# Fitting an antibody to a cyclophilin-like domain

A binder at this site must cover aromatic and aliphatic side chains while accommodating the charges and exposed loop backbone beside them. The target is a cyclophilin-like domain-containing protein from Pediococcus, and the binder is an antibody Fv. Every structure here, and every rise, fall or tie in binding, is computed rather than measured.

Target sequence: MKITFNESAYLLEPEKNHTAAAIQKKFPQTLTLQRRGDIEYYAKLAFQPVTVGVTTTAQIHAGGLYYYEDWNVLSFQLQGADITPFKMIYLGELESTFVRLLRDAQSELTVKLSND

Starting design: VH: QVQLQQSGPRLVRPSQTLSLTCAISGDSITTSPAAWSWIRQSPSRGLEWLGRTRYSSSWSNDYAVSVKSRITVNPDTSRNQFTLQLNSVTPEDTALYYCARIYGYYQGFDIWGQGTLVTVSS VL: QSALTQPASVSGSPGQSITISCTGTSSDSGRGLIVSWYQQHPDKAPKVLLYENSKRASGVSSRFSGSKSGNTASLTISGLQAEDQADYHCSSKGSNNEMVFGGGTKLTVL

Antibody residues are marked heavy or light and numbered sequentially along each chain. All others belong to the target.

## Heavy Asp110Ala + light Arg31Tyr

Heavy Asp110 in CDR-H3 has no lasting target contact, while light Arg31 in CDR-L1 hydrogen-bonds to Gln59 and rests on Gly80. What follows from removing both charges?

Computed binding goes down, so the starting design remains the current lead. The variant cannot be placed reliably, leaving the cause unclear.

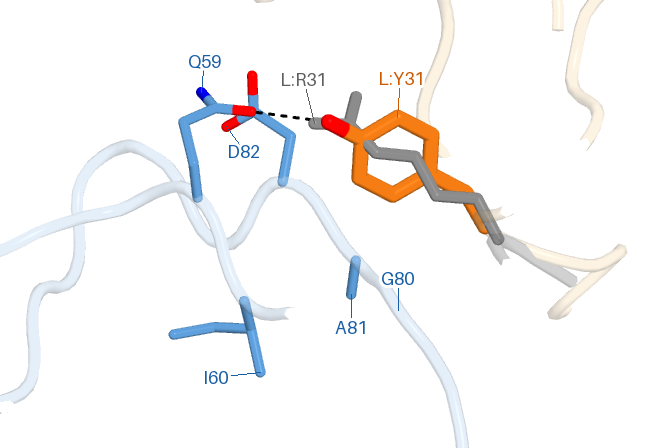
Light Arg31Tyr near Gln59, Gly80 and Ala81, with the old side chain gray, the new one orange and target residues blue. Throughout, dashed lines are the polar contacts of just the one model drawn; a bond that most other predictions lack is treated as absent in the text.

## Heavy Ile102Arg + light Lys93Tyr

Heavy Ile102 in CDR-H3 lies against Phe86. Light Lys93 in CDR-L3 touches Asp82 and Thr84 and hydrogen-bonds to the latter's backbone. How do arginine and tyrosine compare?

The variant is far inferior by the score and is dropped. No dependable pose emerges. A charge against Phe86 or loss of the lysine's bond could be responsible.

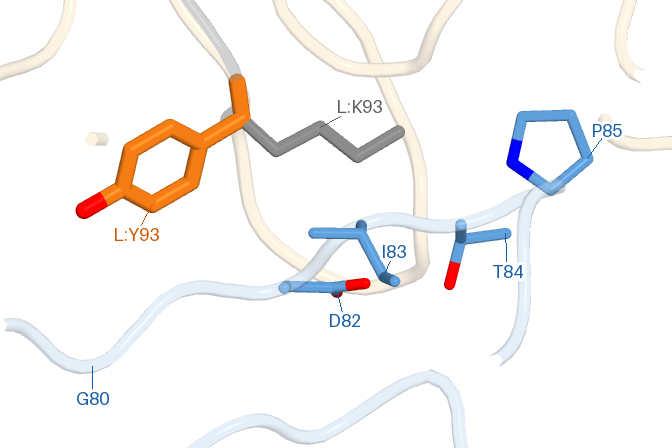
Light Lys93Tyr, overlaid on the earlier design's pose, near Asp82, Ile83 and Thr84.

## Light Asn97Gly

Light Asn97 in CDR-L3 sits against Thr84. What happens without its side chain?

Computed binding goes up sharply, making this the current lead. Glycine only grazes Asp82 and Thr84. Framework light Lys68 gains a hydrogen bond to Gln79, while light Ile34 leaves Gln79 and light Lys93 stops packing against Thr84. Glycine may relieve crowding or allow a more comfortable backbone turn.

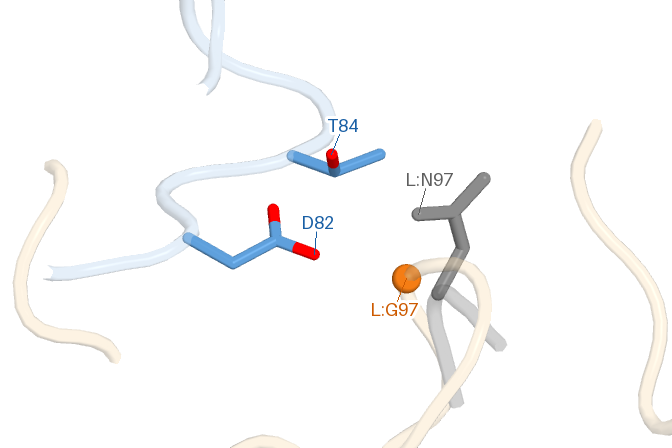
Light Asn97Gly beside Asp82 and Thr84.

## Heavy Ser60Glu + light Arg31Asn

Heavy Ser60 in CDR-H2 has no regular partner, and light Arg31 now touches just Gly80. What does a shift toward negative charge do?

This variant is superior by the score, and both mutations carry forward. Heavy Glu60 forms a salt bridge with Lys87. Light Asn31 contacts Gly80 and Ala81 and hydrogen-bonds to the Ala81 backbone, though light Gly30 loses its backbone bond to Gly80. Either new polar pairing could explain the gain.

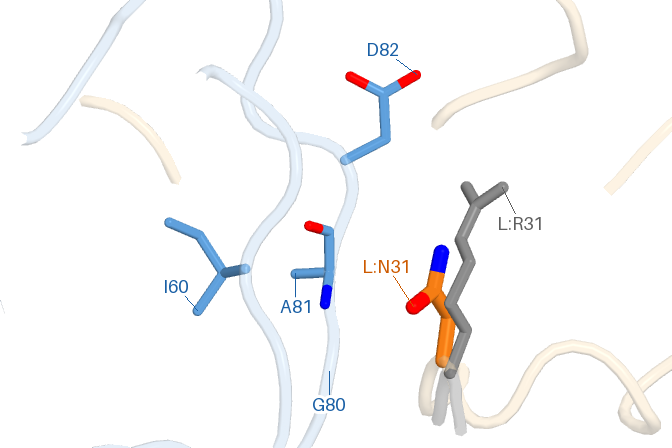
Light Arg31Asn near Gly80, Ala81 and Asp82.

## Light Lys93Arg + light Gly97Ile

Light Lys93 touches Asp82 and bonds to the Thr84 backbone, while the backbone of light Gly97 now bonds to Asp82. How does CDR-L3 respond to larger residues?

Computed binding goes down steeply, and neither mutation is kept. The pose is uncertain. Crowding is plausible, but the two effects cannot be separated.

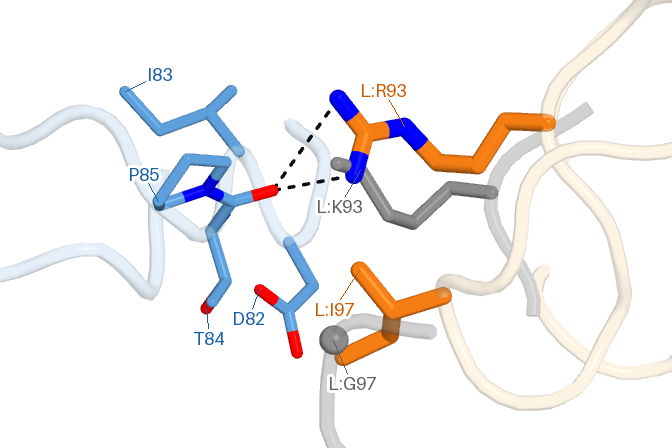
Light Lys93Arg + light Gly97Ile alongside Asp82, Ile83, Thr84 and Pro85.

## Light Gly97Asn

Light Gly97 hydrogen-bonds to Asp82 through its backbone. What if asparagine returns in this new background?

The reversal is inferior by the score, so glycine stays. Asparagine again leans on Thr84, and the Asp82 bond disappears. This suggests that the turn fits better without a side chain.

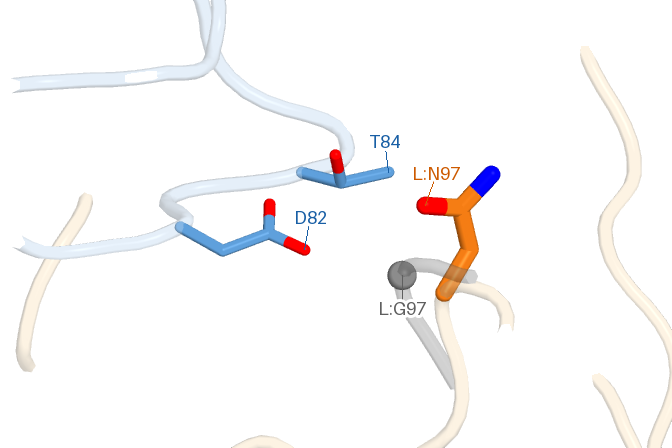
Light Gly97Asn beside Asp82 and Thr84.

## Heavy Ser56Lys

Heavy Ser56 in CDR-H2 makes no persistent contact. Does a long, positive side chain change anything?

Computed binding goes up, and the variant becomes the current lead. Lysine forms salt bridges with Glu69 and Asp70 on a target helix. This charge pairing apparently outweighs the loss of heavy Ser32's hydrogen bond to Asp70 and heavy Pro33's contacts with Tyr68 and Phe86.

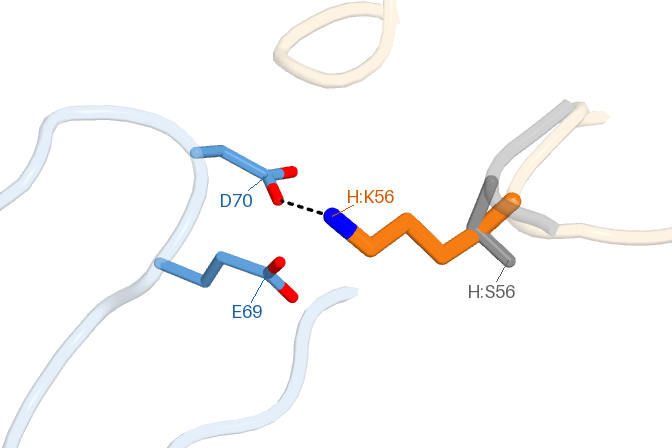
Heavy Ser56Lys with Glu69 and Asp70.

## Light Gly32Ala + light Gly97Leu

Light Gly32 in CDR-L1 shares a backbone hydrogen bond with Gly80, and light Gly97 now just brushes Asp82 and Thr84. What comes of giving both hydrophobic side chains?

By the score, the pair is far inferior, and both glycines remain. Alanine keeps the backbone bond and touches Gln79, while leucine meets Thr84. The added contacts may come at the price of strain in either loop.

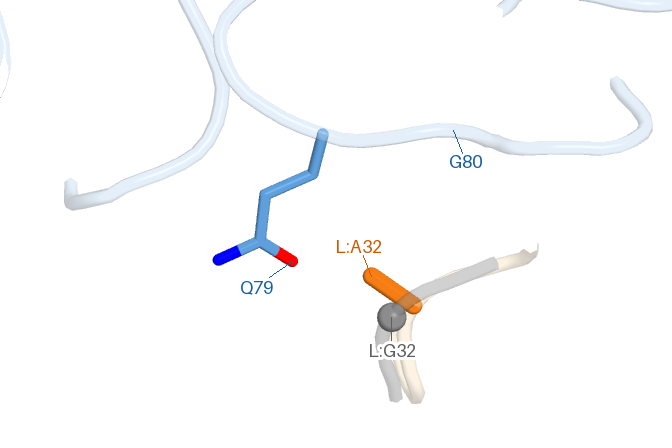
Light Gly32Ala next to Gln79 and Gly80.

## Light Gly32Asn

Light Gly32 pairs with the Gly80 backbone. How does a polar replacement fare on its own?

Computed binding goes down, leaving the current lead in place. Asparagine merely skims Gln79 and Gly80, and the backbone bond is gone. Heavy Tyr106 also changes partners, losing its bond to Gln77. A side chain here probably disturbs the close approach of the loops.

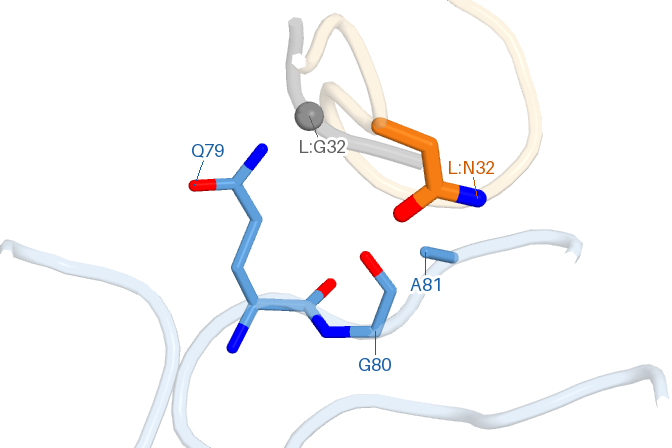
Light Gly32Asn near Gln79, Gly80 and Ala81.

## Light Gly94Leu

Light Gly94 in CDR-L3 scarcely reaches Asp82. What difference does leucine make?

The variant is inferior by the score and is set aside. Leucine has the same faint contact, and heavy Tyr106 picks up Arg36. The contacts do not explain the decline.

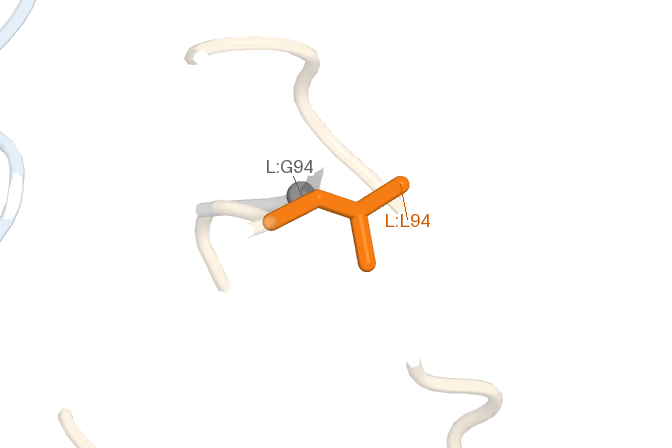
Light Gly94Leu, with no target residue near enough to draw.

## Heavy Tyr103Trp

Heavy Tyr103 in CDR-H3 rests against Trp71. What does a larger ring do?

Computed binding holds about level, and tyrosine is retained. The new ring hardly meets Trp71, while heavy Ser32 and Pro33 recover their earlier contacts. Gains and losses may cancel.

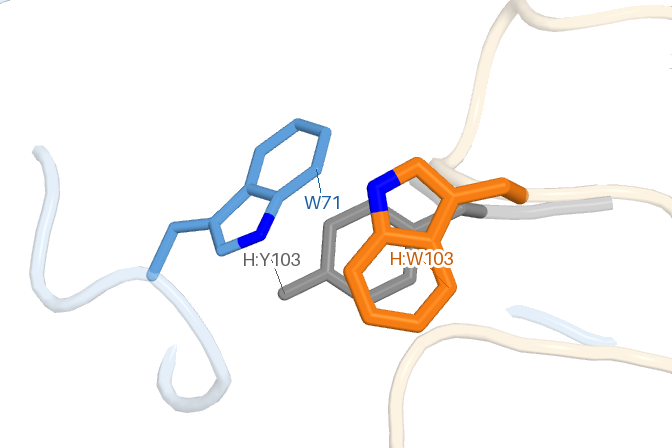
Heavy Tyr103Trp beside Trp71.

## Light Ile34Pro

Light Ile34 in CDR-L1 makes a hydrophobic contact with Ile39. How does proline behave here?

Computed binding goes far down, so isoleucine stays. Proline loses Ile39 and only brushes Ala81. Light Asn31 leaves Gly80, and heavy Glu60 loses its salt bridge. Reduced packing and a constrained backbone are both likely costs.

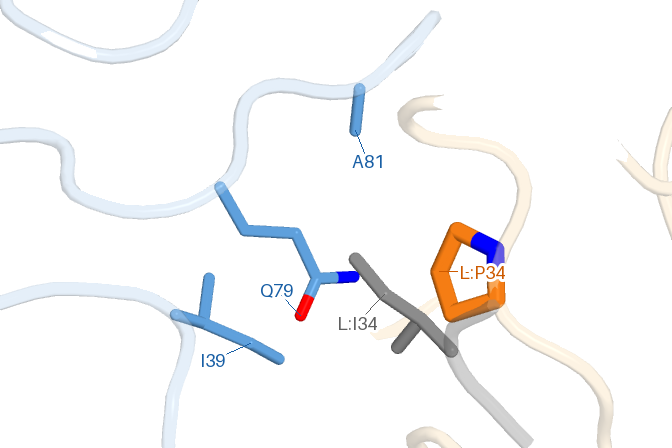
Light Ile34Pro near Ile39, Gln79 and Ala81.

## Heavy Tyr106His

Heavy Tyr106 in CDR-H3 contacts Ile39, Glu40, Ala81 and Ile83 and hydrogen-bonds to Gln77. What is the effect of a smaller ring?

The designs roughly tie by the score, and the current lead stands. Histidine only lightly touches Ile39, Ala81 and Ile83, and light Lys68 loses its Gln79 bond. Why these losses cost so little is unclear.

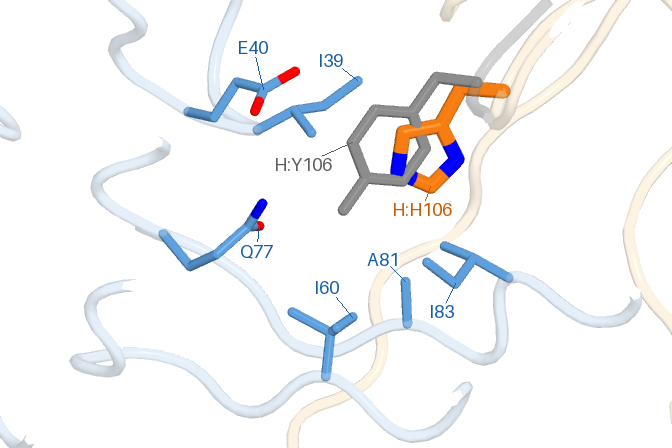
Heavy Tyr106His among Ile39, Glu40, Gln77, Ala81 and Ile83.

## Heavy Arg54Tyr

Heavy Arg54 in CDR-H2 forms a salt bridge with Asp70 and lies along Pro85 and Phe86. What happens when a ring replaces the charge?

Computed binding is essentially unchanged, and arginine is kept. Tyrosine preserves the packing, but the salt bridge goes, as does that of heavy Glu60. Renewed contacts from heavy Ser32 and Pro33 may compensate.

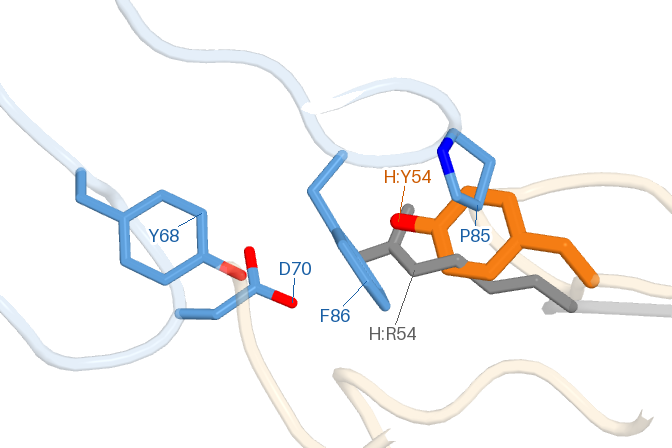
Heavy Arg54Tyr with Tyr68, Asp70, Pro85 and Phe86.

## Heavy Arg52Lys

Heavy Arg52 in CDR-H2 lies against Thr84 and Pro85. How does another positive residue compare?

Lysine is far inferior by the score and is not adopted. It keeps only Pro85, and the pose shifts, separating heavy Glu60 from Lys87, heavy Ile102 from Phe86 and heavy Tyr103 from Trp71. Arginine's broad, flat end may help set the binder's orientation.

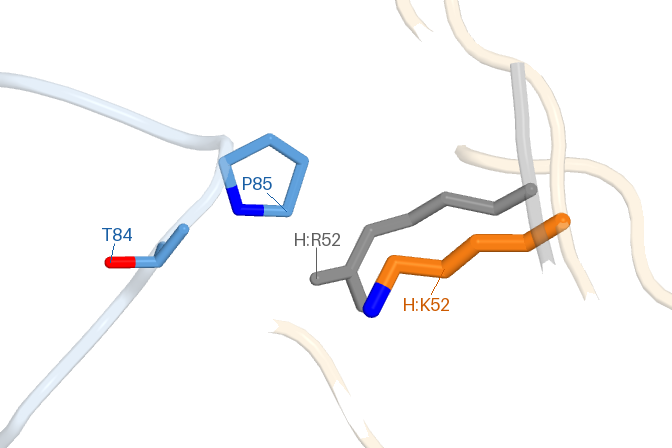
Heavy Arg52Lys beside Thr84 and Pro85.

## Heavy Ser56Lys + heavy Ser60Glu + light Arg31Asn + light Asn97Gly

The best design carries these mutations. It is far superior to the start by the score, with a confidently predicted interface.

Final design: VH: QVQLQQSGPRLVRPSQTLSLTCAISGDSITTSPAAWSWIRQSPSRGLEWLGRTRYKSSWENDYAVSVKSRITVNPDTSRNQFTLQLNSVTPEDTALYYCARIYGYYQGFDIWGQGTLVTVSS VL: QSALTQPASVSGSPGQSITISCTGTSSDSGNGLIVSWYQQHPDKAPKVLLYENSKRASGVSSRFSGSKSGNTASLTISGLQAEDQADYHCSSKGSNGEMVFGGGTKLTVL

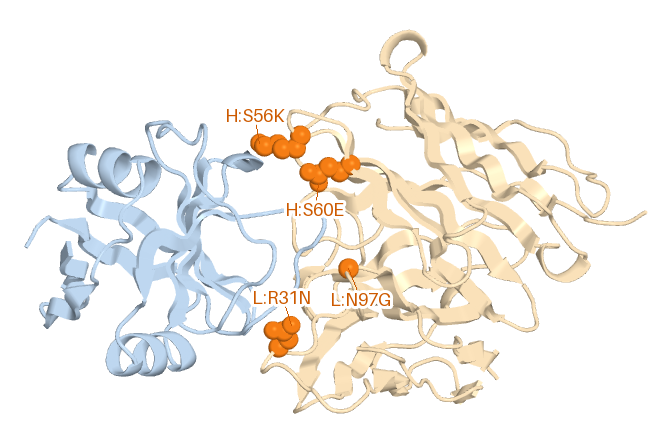
The final complex, with the target pale blue, the binder pale orange and side chains that differ from the start as orange spheres.

## What this target wants

In the modelled interface, heavy Ile102, Tyr103 and Tyr105 cover the hydrophobic surface around Trp71 and Phe86. Heavy Tyr105 also hydrogen-bonds to Glu40, though no variant tests its importance. Around this core, the predictions favor arginine at heavy 52 against Pro85, isoleucine at light 34 against Ile39, and lysine at heavy 56 facing Glu69 and Asp70. They favor heavy Glu60 and light Asn31 as a pair, and tolerate the aromatic replacements tried at heavy 54, 103 and 106.

Along the target loop from Gln79 to Thr84, the predictions favor glycine at light 32, 94 and 97. Light Lys93 bonds to that loop's backbone, although its replacements are tested only in pairs. They argue against adding bulk at those glycines, placing proline at light 34, or treating lysine as equivalent to arginine at heavy 52.